Substitutions in a minibinder against a bacterial DUF4365 domain-containing protein

Target sequence: MDIEKIKEDLSICYLKTIAAVRGIAVERIEHDEDSVDVVIKKVLNIDKNVSFNSQISVQLKATSSKSQYGIGKQEISYKLKVKNYNDLCMPATMPSMLALLILPEEMEEWTKWTPDELMIKGKMFWLSLQNQKVSDNKDNVTVKIPKENILNADTIENLIKKAAEEGIL

Starting binder: MSEEVAREQREEFYRENRPRLERVADRAEREGIPLDDAARELHEEFLREGGYIPYSALRIYRLLKRIVERLRQ

Backbone model:
């Protein structure tokens, strides 16, 4: 089996897991060689018989290679293909973000089973680049992801609510 | 964009568009148009006119609701 496909599938499972426990749907829209494009969405009940659909476009990436990222004191540096960077920068009515799953280097450490549990041993981060200037780089743009931008069940719910309230992440 | 700049843009947008928001709220009340539908339509109108606005449809709904509540006093 293709190792890159395994990492991609794990990132989808990870995102679906944190979304599902908060009633957030994940729909695949488009697939490229380096990422999965998804939309996460939730209907928010605002008042009696009043609801709004909130949606966020997500570029989903997974990596286990330390050549693709660096860990600083306050941020993670990640190499993003210029096309993907520019897509995330574009103005749009639907908010967008990068979601990056960082897995351990060794494949045997990506998951763990016990009689009672299945664990995916990784950490997911998010970054909004919307409305920033596009890049004319030939290959890659290094983005800086704040370490506090952890994507988990609590923060994904906060983001879907912020998208509805503010229209931007 | 900083949070302060975003807040200032929202305040300016509200001041510039308050009469229109009030007219939409008043019409929705008179004609029985649900405020969430009115908010979505008004949001689409703003986007067509300017492309970007500092308000989501949900925030417009909350503004219309507050206006209606004041009109009922």
């Amino acid at each position: 089996m293709d190792i890159e496909k395994i990492k991609e599938d794990l990132s989808i499972c990870y995102l679906k897991t944190i979304a599902a426990v908060r009633g957030i749907a994940v729909e695949r829209i488009e697939h490229d060689e380096d990422s999965v494009d998804v939309v996460i969405k939730k209907v928010l009940n605002i008042d009696k018989n009043v609801s709004f659909n909130s949606q966020i476009s997500v570029q989903l990436k997974a990596t286990s290679s330390k050549s693709q990222y660096g860990i600083g004191k306050q941020e993670i540096s990640y190499k993003l293909k210029v096309k993907n960077y520019n897509d995330l920068c574009m103005p749009a009515t639907m908010p967008s973000m990068l979601a990056l799953l960082i897995l351990p280097e060794e494949m045997e450490e990506w998951t763990k089973w016990t009689p009672d549990e299945l664990m995916i041993k990784g950490k997911m981060f998010w970054l909004s680049l919307q409305n920033q200037k596009v890049s004319d780089n030939k290959d890659n743009v290094t983005v800086k992801i704040p370490k506090e931008n952890i994507l988990n069940a609590d923060t994904i719910e906060n983001l879907i609510k912020k998208a509805a309230e503010e229209g931007i992440l | 964009m900083s949070e302060e700049v975003a807040r200032e843009q929202r305040e300016e947008f509200y001041r510039e568009n308050r009469p229109r928001l009030e007219r939409v709220a008043d019409r929705a009340e008179r004609e029985g148009i649900p405020l969430d539908d009115a908010a979505r339509e008004l949001h689409e109108e703003f986007l067509r006119e300017g492309g970007y606005i500092p308000y989501s449809a949900l925030r417009i709904y909350r503004l219309l609701k507050r206006i209606v509540e004041r009109l009922r006093q």

Every structure and binding outcome here comes from computation, and nothing has been measured in the lab.

1. The first step changes binder leucine 58 to asparagine and lysine 65 to arginine, both in helix 3. Leu58 packs against the target's Ile46, Phe52, Ala164 and Glu165, while Lys65 forms a salt bridge with its Asp47. Predicted binding is much weaker, and no reliable pose emerges. Arginine keeps the charge, so a polar amide on a largely hydrophobic patch is the likelier problem, though neither substitution is tested alone.

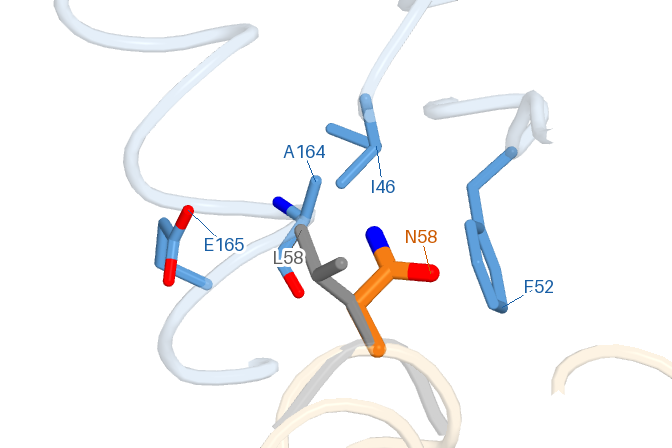
Leucine 58 to asparagine on the earlier pose, with the old side chain gray, the new one orange, and target Ile46, Phe52, Ala164 and Glu165 blue. Each close-up shows one of several predicted models, with close polar atoms joined by dashes; the text counts only contacts that most of the models share.

2. Next comes tyrosine 61 to histidine. This helix 3 tyrosine lies against target Ile46, Asp47, Val50 and Phe52 and hydrogen bonds to Asp47. The substitution is predicted to destabilize the complex severely, leaving the binder's placement uncertain. A smaller, more polar ring probably cannot both cover that surface and reach the aspartate.

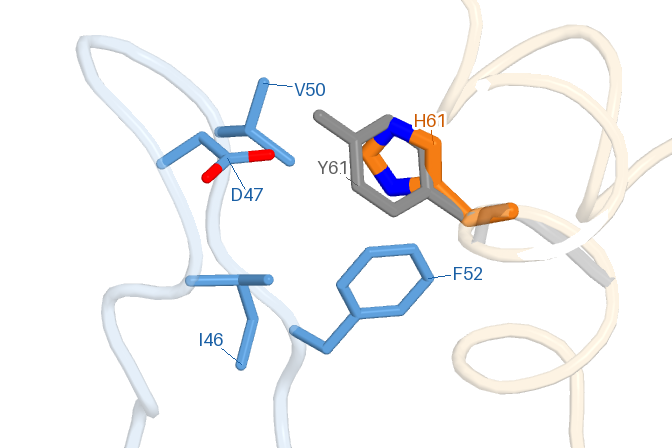
Tyrosine 61 to histidine on the earlier pose, near target Ile46, Asp47, Val50 and Phe52.

3. In the loop before helix 3, serine 56 goes to threonine. The serine hydrogen bonds to the backbone of target Ala164. Predicted binding is stronger, making this the working design. Thr56 keeps the bond and also packs against Ala164 and Glu166, so its extra methyl seems to add contact without sacrificing the hydroxyl.

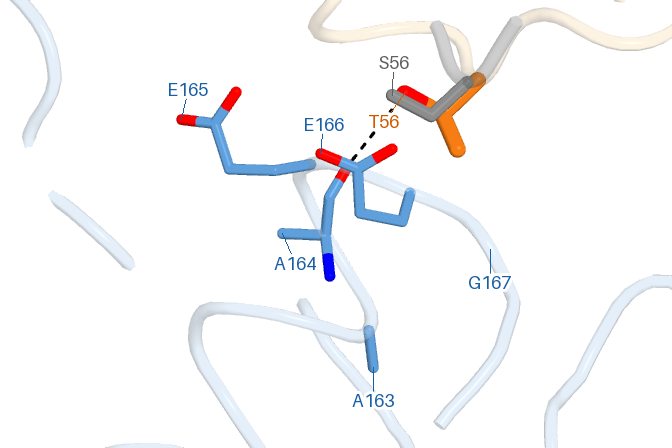
Serine 56 to threonine beside target Ala163 through Gly167.

4. Leucine 58 to valine shortens the side chain resting on target Ile46, Phe52, Ala164 and Glu165. Predicted binding is essentially unchanged, and the working design keeps leucine. Val58 loses Glu165 but still reaches the other three, suggesting that the hydrophobic partners matter most.

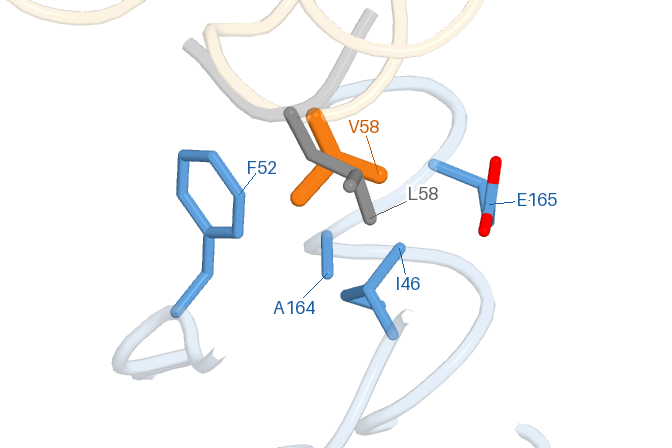
Leucine 58 to valine among target Ile46, Phe52, Ala164 and Glu165.

5. Tyrosine 61 to methionine replaces the ring that spans target Ile46, Asp47, Val50 and Phe52. Predicted binding is far weaker. The pose shifts, and Met61 touches only target Ser51 and Phe52. Binder Asp36 and Arg40 gain hydrogen bonds to the target's Asn53 backbone, but the Arg40 bond to target Ser51 and the salt bridge from binder Glu3 to target Lys162 disappear. Tyrosine apparently helps hold the whole binder in position.

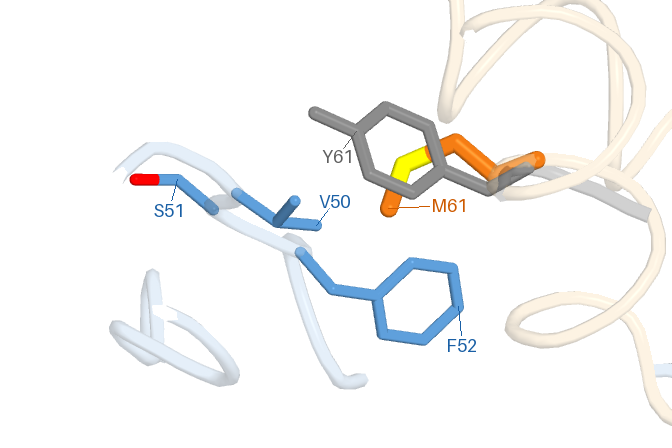
Tyrosine 61 to methionine near target Val50, Ser51 and Phe52, with the old binder laid onto the new pose.

6. This step pairs arginine 10 to histidine with leucine 58 to serine. Arg10, in helix 1, has a salt bridge to target Glu166 in the working design, and Leu58 covers the patch around target Phe52. Together they are predicted to destabilize the complex greatly, with no dependable pose. Losing the charge, the hydrophobic packing or both could be responsible.

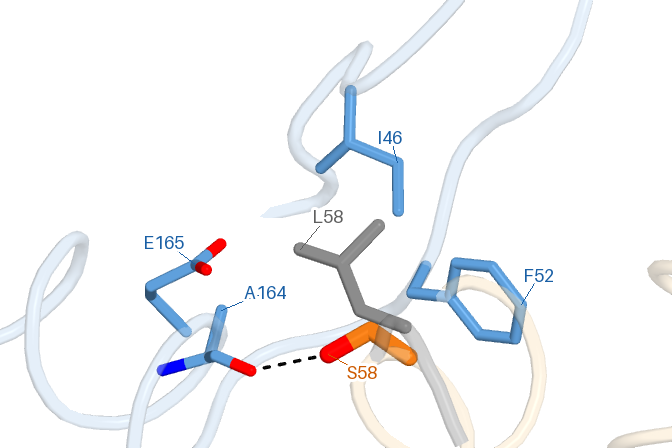
Leucine 58 to serine with target Ile46, Phe52, Ala164 and Glu165.

7. Methionine 1 to leucine comes with tyrosine 61 to leucine. Met1 only grazes target Ile168, whereas Tyr61 packs broadly and bonds to target Asp47. Predicted binding is much weaker, and the binder finds no convincing position. Given steps 2 and 5, I suspect the missing tyrosine, since leucine offers neither ring nor hydroxyl.

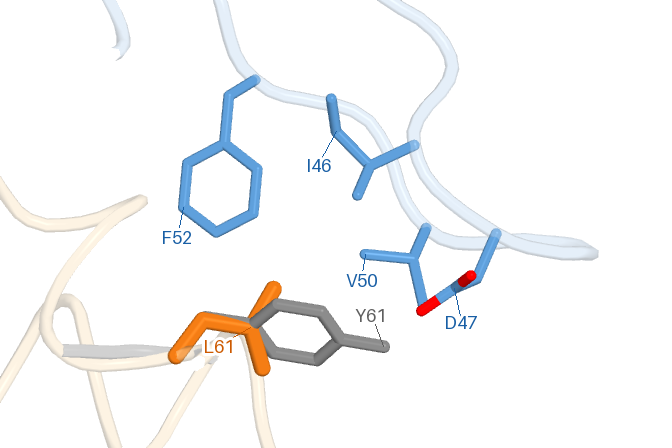
Tyrosine 61 to leucine on the earlier pose, near target Ile46, Asp47, Val50 and Phe52.

8. Helix 2 takes three substitutions: aspartate 36 to asparagine, arginine 40 to glutamate and leucine 47 to tyrosine. Asp36 packs against target Val50 and Phe52, Arg40 against Phe52 while bonding to the Ser51 backbone, and Leu47 against Thr93. The set is predicted to destabilize the complex sharply, and no trustworthy pose remains. Glutamate cannot donate a hydrogen bond as arginine does, which is one plausible cause among the three changes.

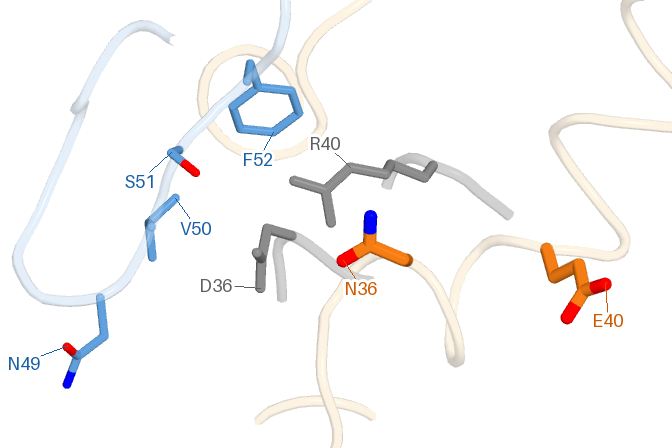
Aspartate 36 to asparagine and arginine 40 to glutamate on the earlier pose, beside target Asn49 through Phe52.

9. Two loop positions change, methionine 1 to serine and isoleucine 53 to valine. Met1 brushes target Ile168, and Ile53 has no consistent contact with the target. Predicted binding is stronger, so both enter the working design. Neither new residue holds a contact with the target, leaving the gain unexplained.

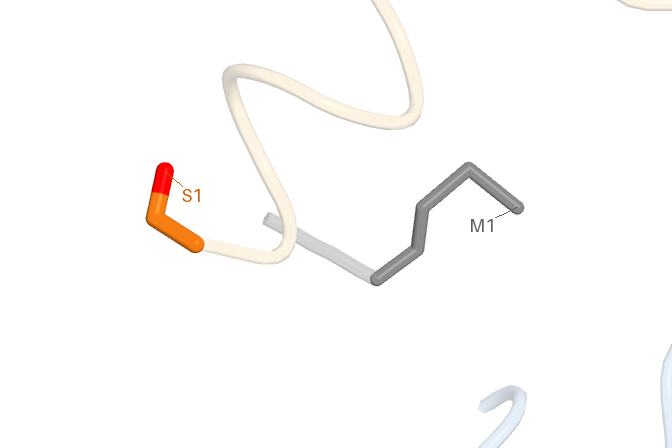
Methionine 1 to serine, with the old binder laid onto the new pose and no target residue close enough to draw.

10. Leucine 58 to alanine is combined with arginine 62 to leucine. Leu58 sits on the Ile46 and Phe52 patch of the target, and Arg62, a helical turn away, pairs with target Glu165. Predicted binding comes out far weaker. Ala58 reaches only Phe52, Leu62 just skims Ile46, and binder Arg59 loses its bond to the Glu165 backbone. New packing of binder Ala6 on target Ile168 evidently cannot make up for helix 3's looser grip.

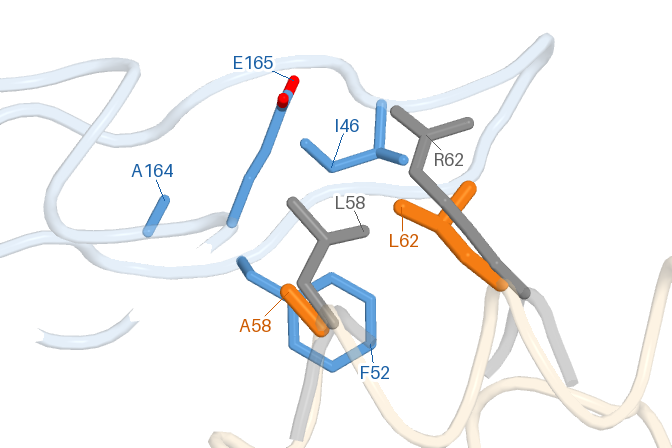
Leucine 58 to alanine and arginine 62 to leucine, with target Ile46, Phe52, Ala164 and Glu165.

11. Here the substitutions are arginine 40 to tyrosine and leucine 47 to alanine. Arg40 engages the target's Ser51 backbone and Phe52, and Leu47 leans on its Thr93. Predicted binding is weaker. Tyr40 still packs against Phe52 but lacks the hydrogen bond, and Ala47 loses touch with Thr93. Either loss could account for the drop.

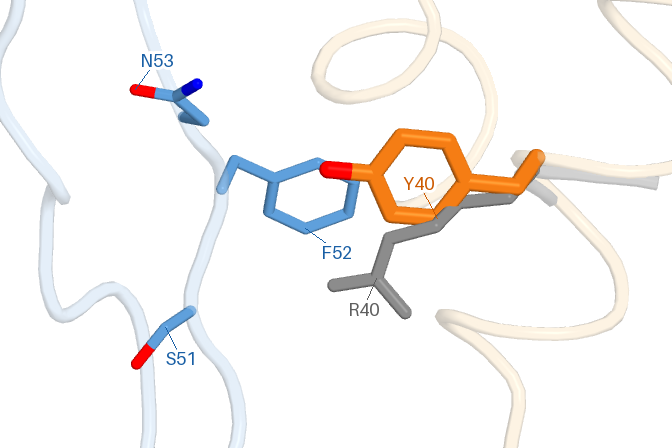
Arginine 40 to tyrosine beside target Ser51, Phe52 and Asn53.

12. Proline 19 to alanine alters a helix 1 position with no regular target contact. Predicted binding stays about level, so proline remains. Ala19 is also off the interface, and alanine's usual advantage in helices brings no evident benefit.

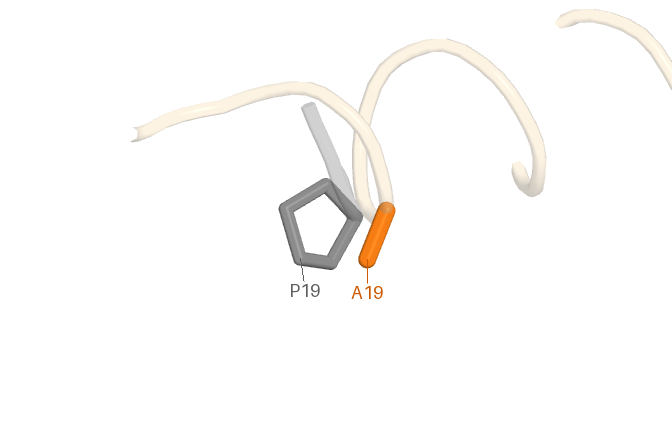
Proline 19 to alanine, with no target residue close enough to draw.

13. Leucine 47 to lysine accompanies leucine 58 to phenylalanine. The first leucine touches target Thr93, and the second Ile46, Phe52, Ala164 and Glu165. The pair is predicted to destabilize the complex substantially. Lys47 loses Thr93. Phe58 keeps leucine's partners, but binder Tyr61 no longer packs against target Ile46, and binder Arg59 loses its backbone bond. The larger ring may displace its neighbors, although the lysine could share the blame.

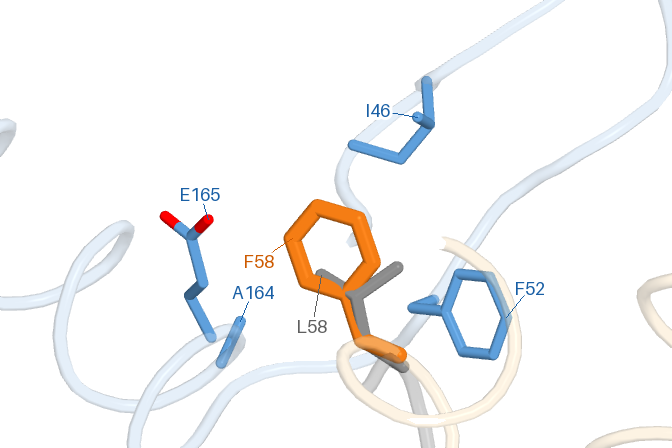
Leucine 58 to phenylalanine among target Ile46, Phe52, Ala164 and Glu165.

14. Threonine 56 to lysine is tried with lysine 65 to histidine. Thr56 bonds to the target's Ala164 backbone and packs against Ala164 and Glu166, while Lys65 pairs with its Asp47. Predicted binding is much weaker, without a credible pose. A long lysine may not fit threonine's close approach, and mostly neutral histidine is a poor salt bridge partner, so both ends of this stretch may suffer.

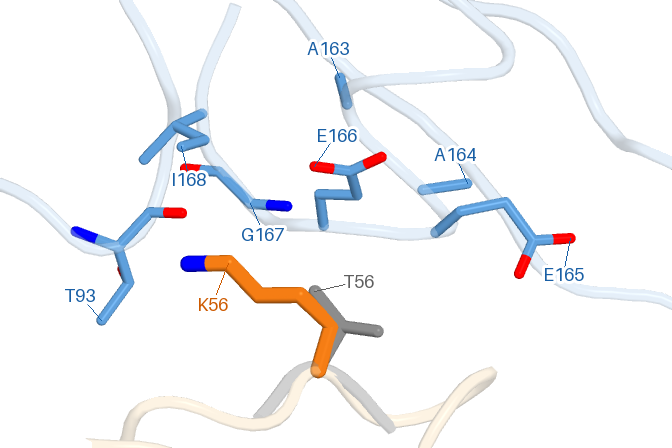
Threonine 56 to lysine on the earlier pose, near target Thr93 and Ala163 through Ile168.

15. This step makes arginine 40 to methionine, alanine 57 to valine and leucine 58 to isoleucine. All three original residues touch target Phe52, and Arg40 also bonds to the Ser51 backbone. Predicted binding is far weaker. Met40 loses that bond and hardly reaches Phe52. Val57 stays on Phe52 and Ile58 drops only Glu165, while binder Arg59 gains a salt bridge to target Glu166. Valine at 58 gave the same contacts harmlessly, so I lean toward the lost bond or crowding at 57.

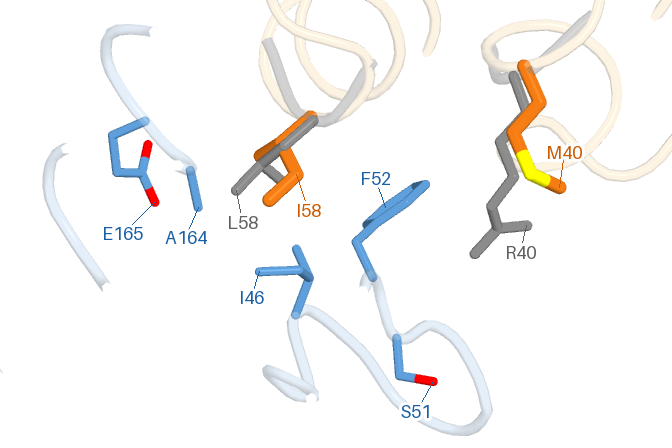
Leucine 58 to isoleucine and arginine 40 to methionine, with target Ile46, Ser51, Phe52, Ala164 and Glu165.

16. Glutamate 16 to arginine reverses a charge in helix 1, at a position with no lasting target contact. Predicted binding is about the same, and the working design keeps glutamate. Arg16 finds no partner on the target either, which probably explains the indifference.

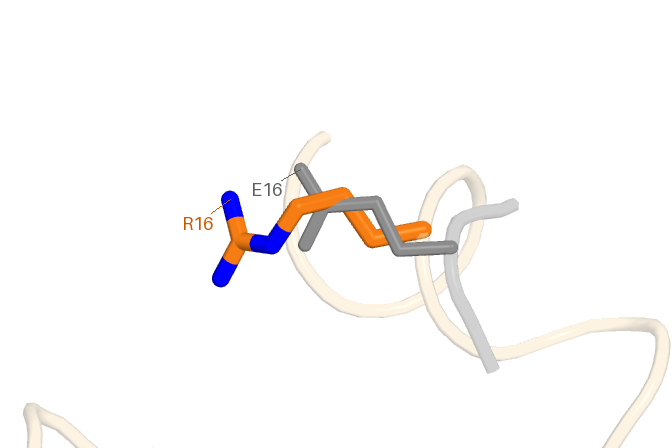
Glutamate 16 to arginine, with no target residue close enough to draw.

17. Glutamate 8 to arginine and leucine 21 to phenylalanine join arginine 40 to lysine. The first two are in helix 1, off the interface, while Arg40 contacts target Ser51 and Phe52. The combination is predicted to stabilize the complex and becomes the working design. Lys40 preserves both the backbone hydrogen bond and the packing, and Arg8 and Phe21 stay clear of the target. The contacts don't reveal which substitution helps.

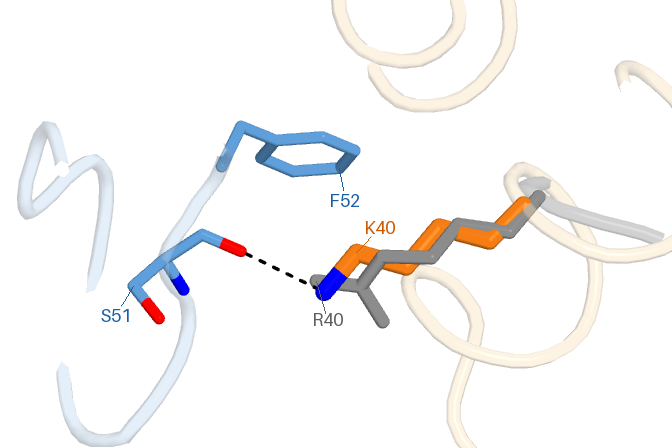
Arginine 40 to lysine beside target Ser51 and Phe52.

The best design carries the substitutions from steps 3, 9 and 17. Its modelled interface is confident, and its predicted binding is much stronger than the starting binder's.

Final binder: SSEEVARRQREEFYRENRPRFERVADRAEREGIPLDDAAKELHEEFLREGGYVPYTALRIYRLLKRIVERLRQ

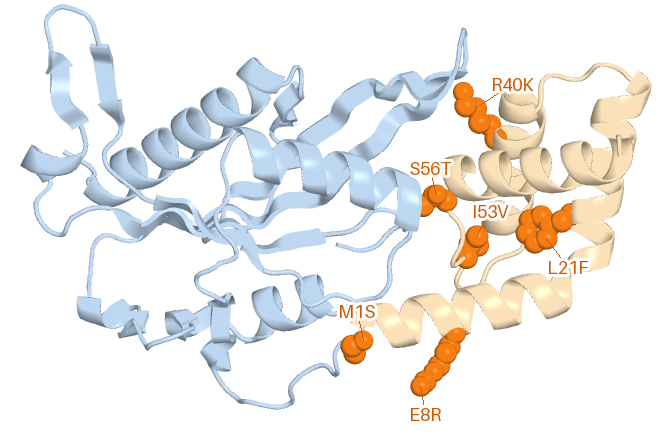
The final complex, with the target pale blue, the binder pale orange and side chains that differ from the start as orange spheres.

The predictions favor a binder that surrounds target Phe52 and holds the segment around Ala164 and Glu165. On the binder, they favor tyrosine at 61, for its packing and its bond to target Asp47, and a medium aliphatic residue at 58, either leucine or valine. Position 56 does better with threonine than serine. Position 40 seems to suit lysine or arginine, which can lie along target Phe52 and bond to the Ser51 backbone.

Binder Asp36, Leu47, Ala57, Arg62 and Lys65 also look worth keeping, though they change only alongside other substitutions. So do Glu3 and Arg59, which hold target Lys162 and the Glu165 backbone and are never varied. The clearest thing to avoid is replacing Tyr61. With less certainty, the predictions also argue against polar, tiny or aromatic residues at 58, lysine at 56, and giving up the hydrogen bond at 40.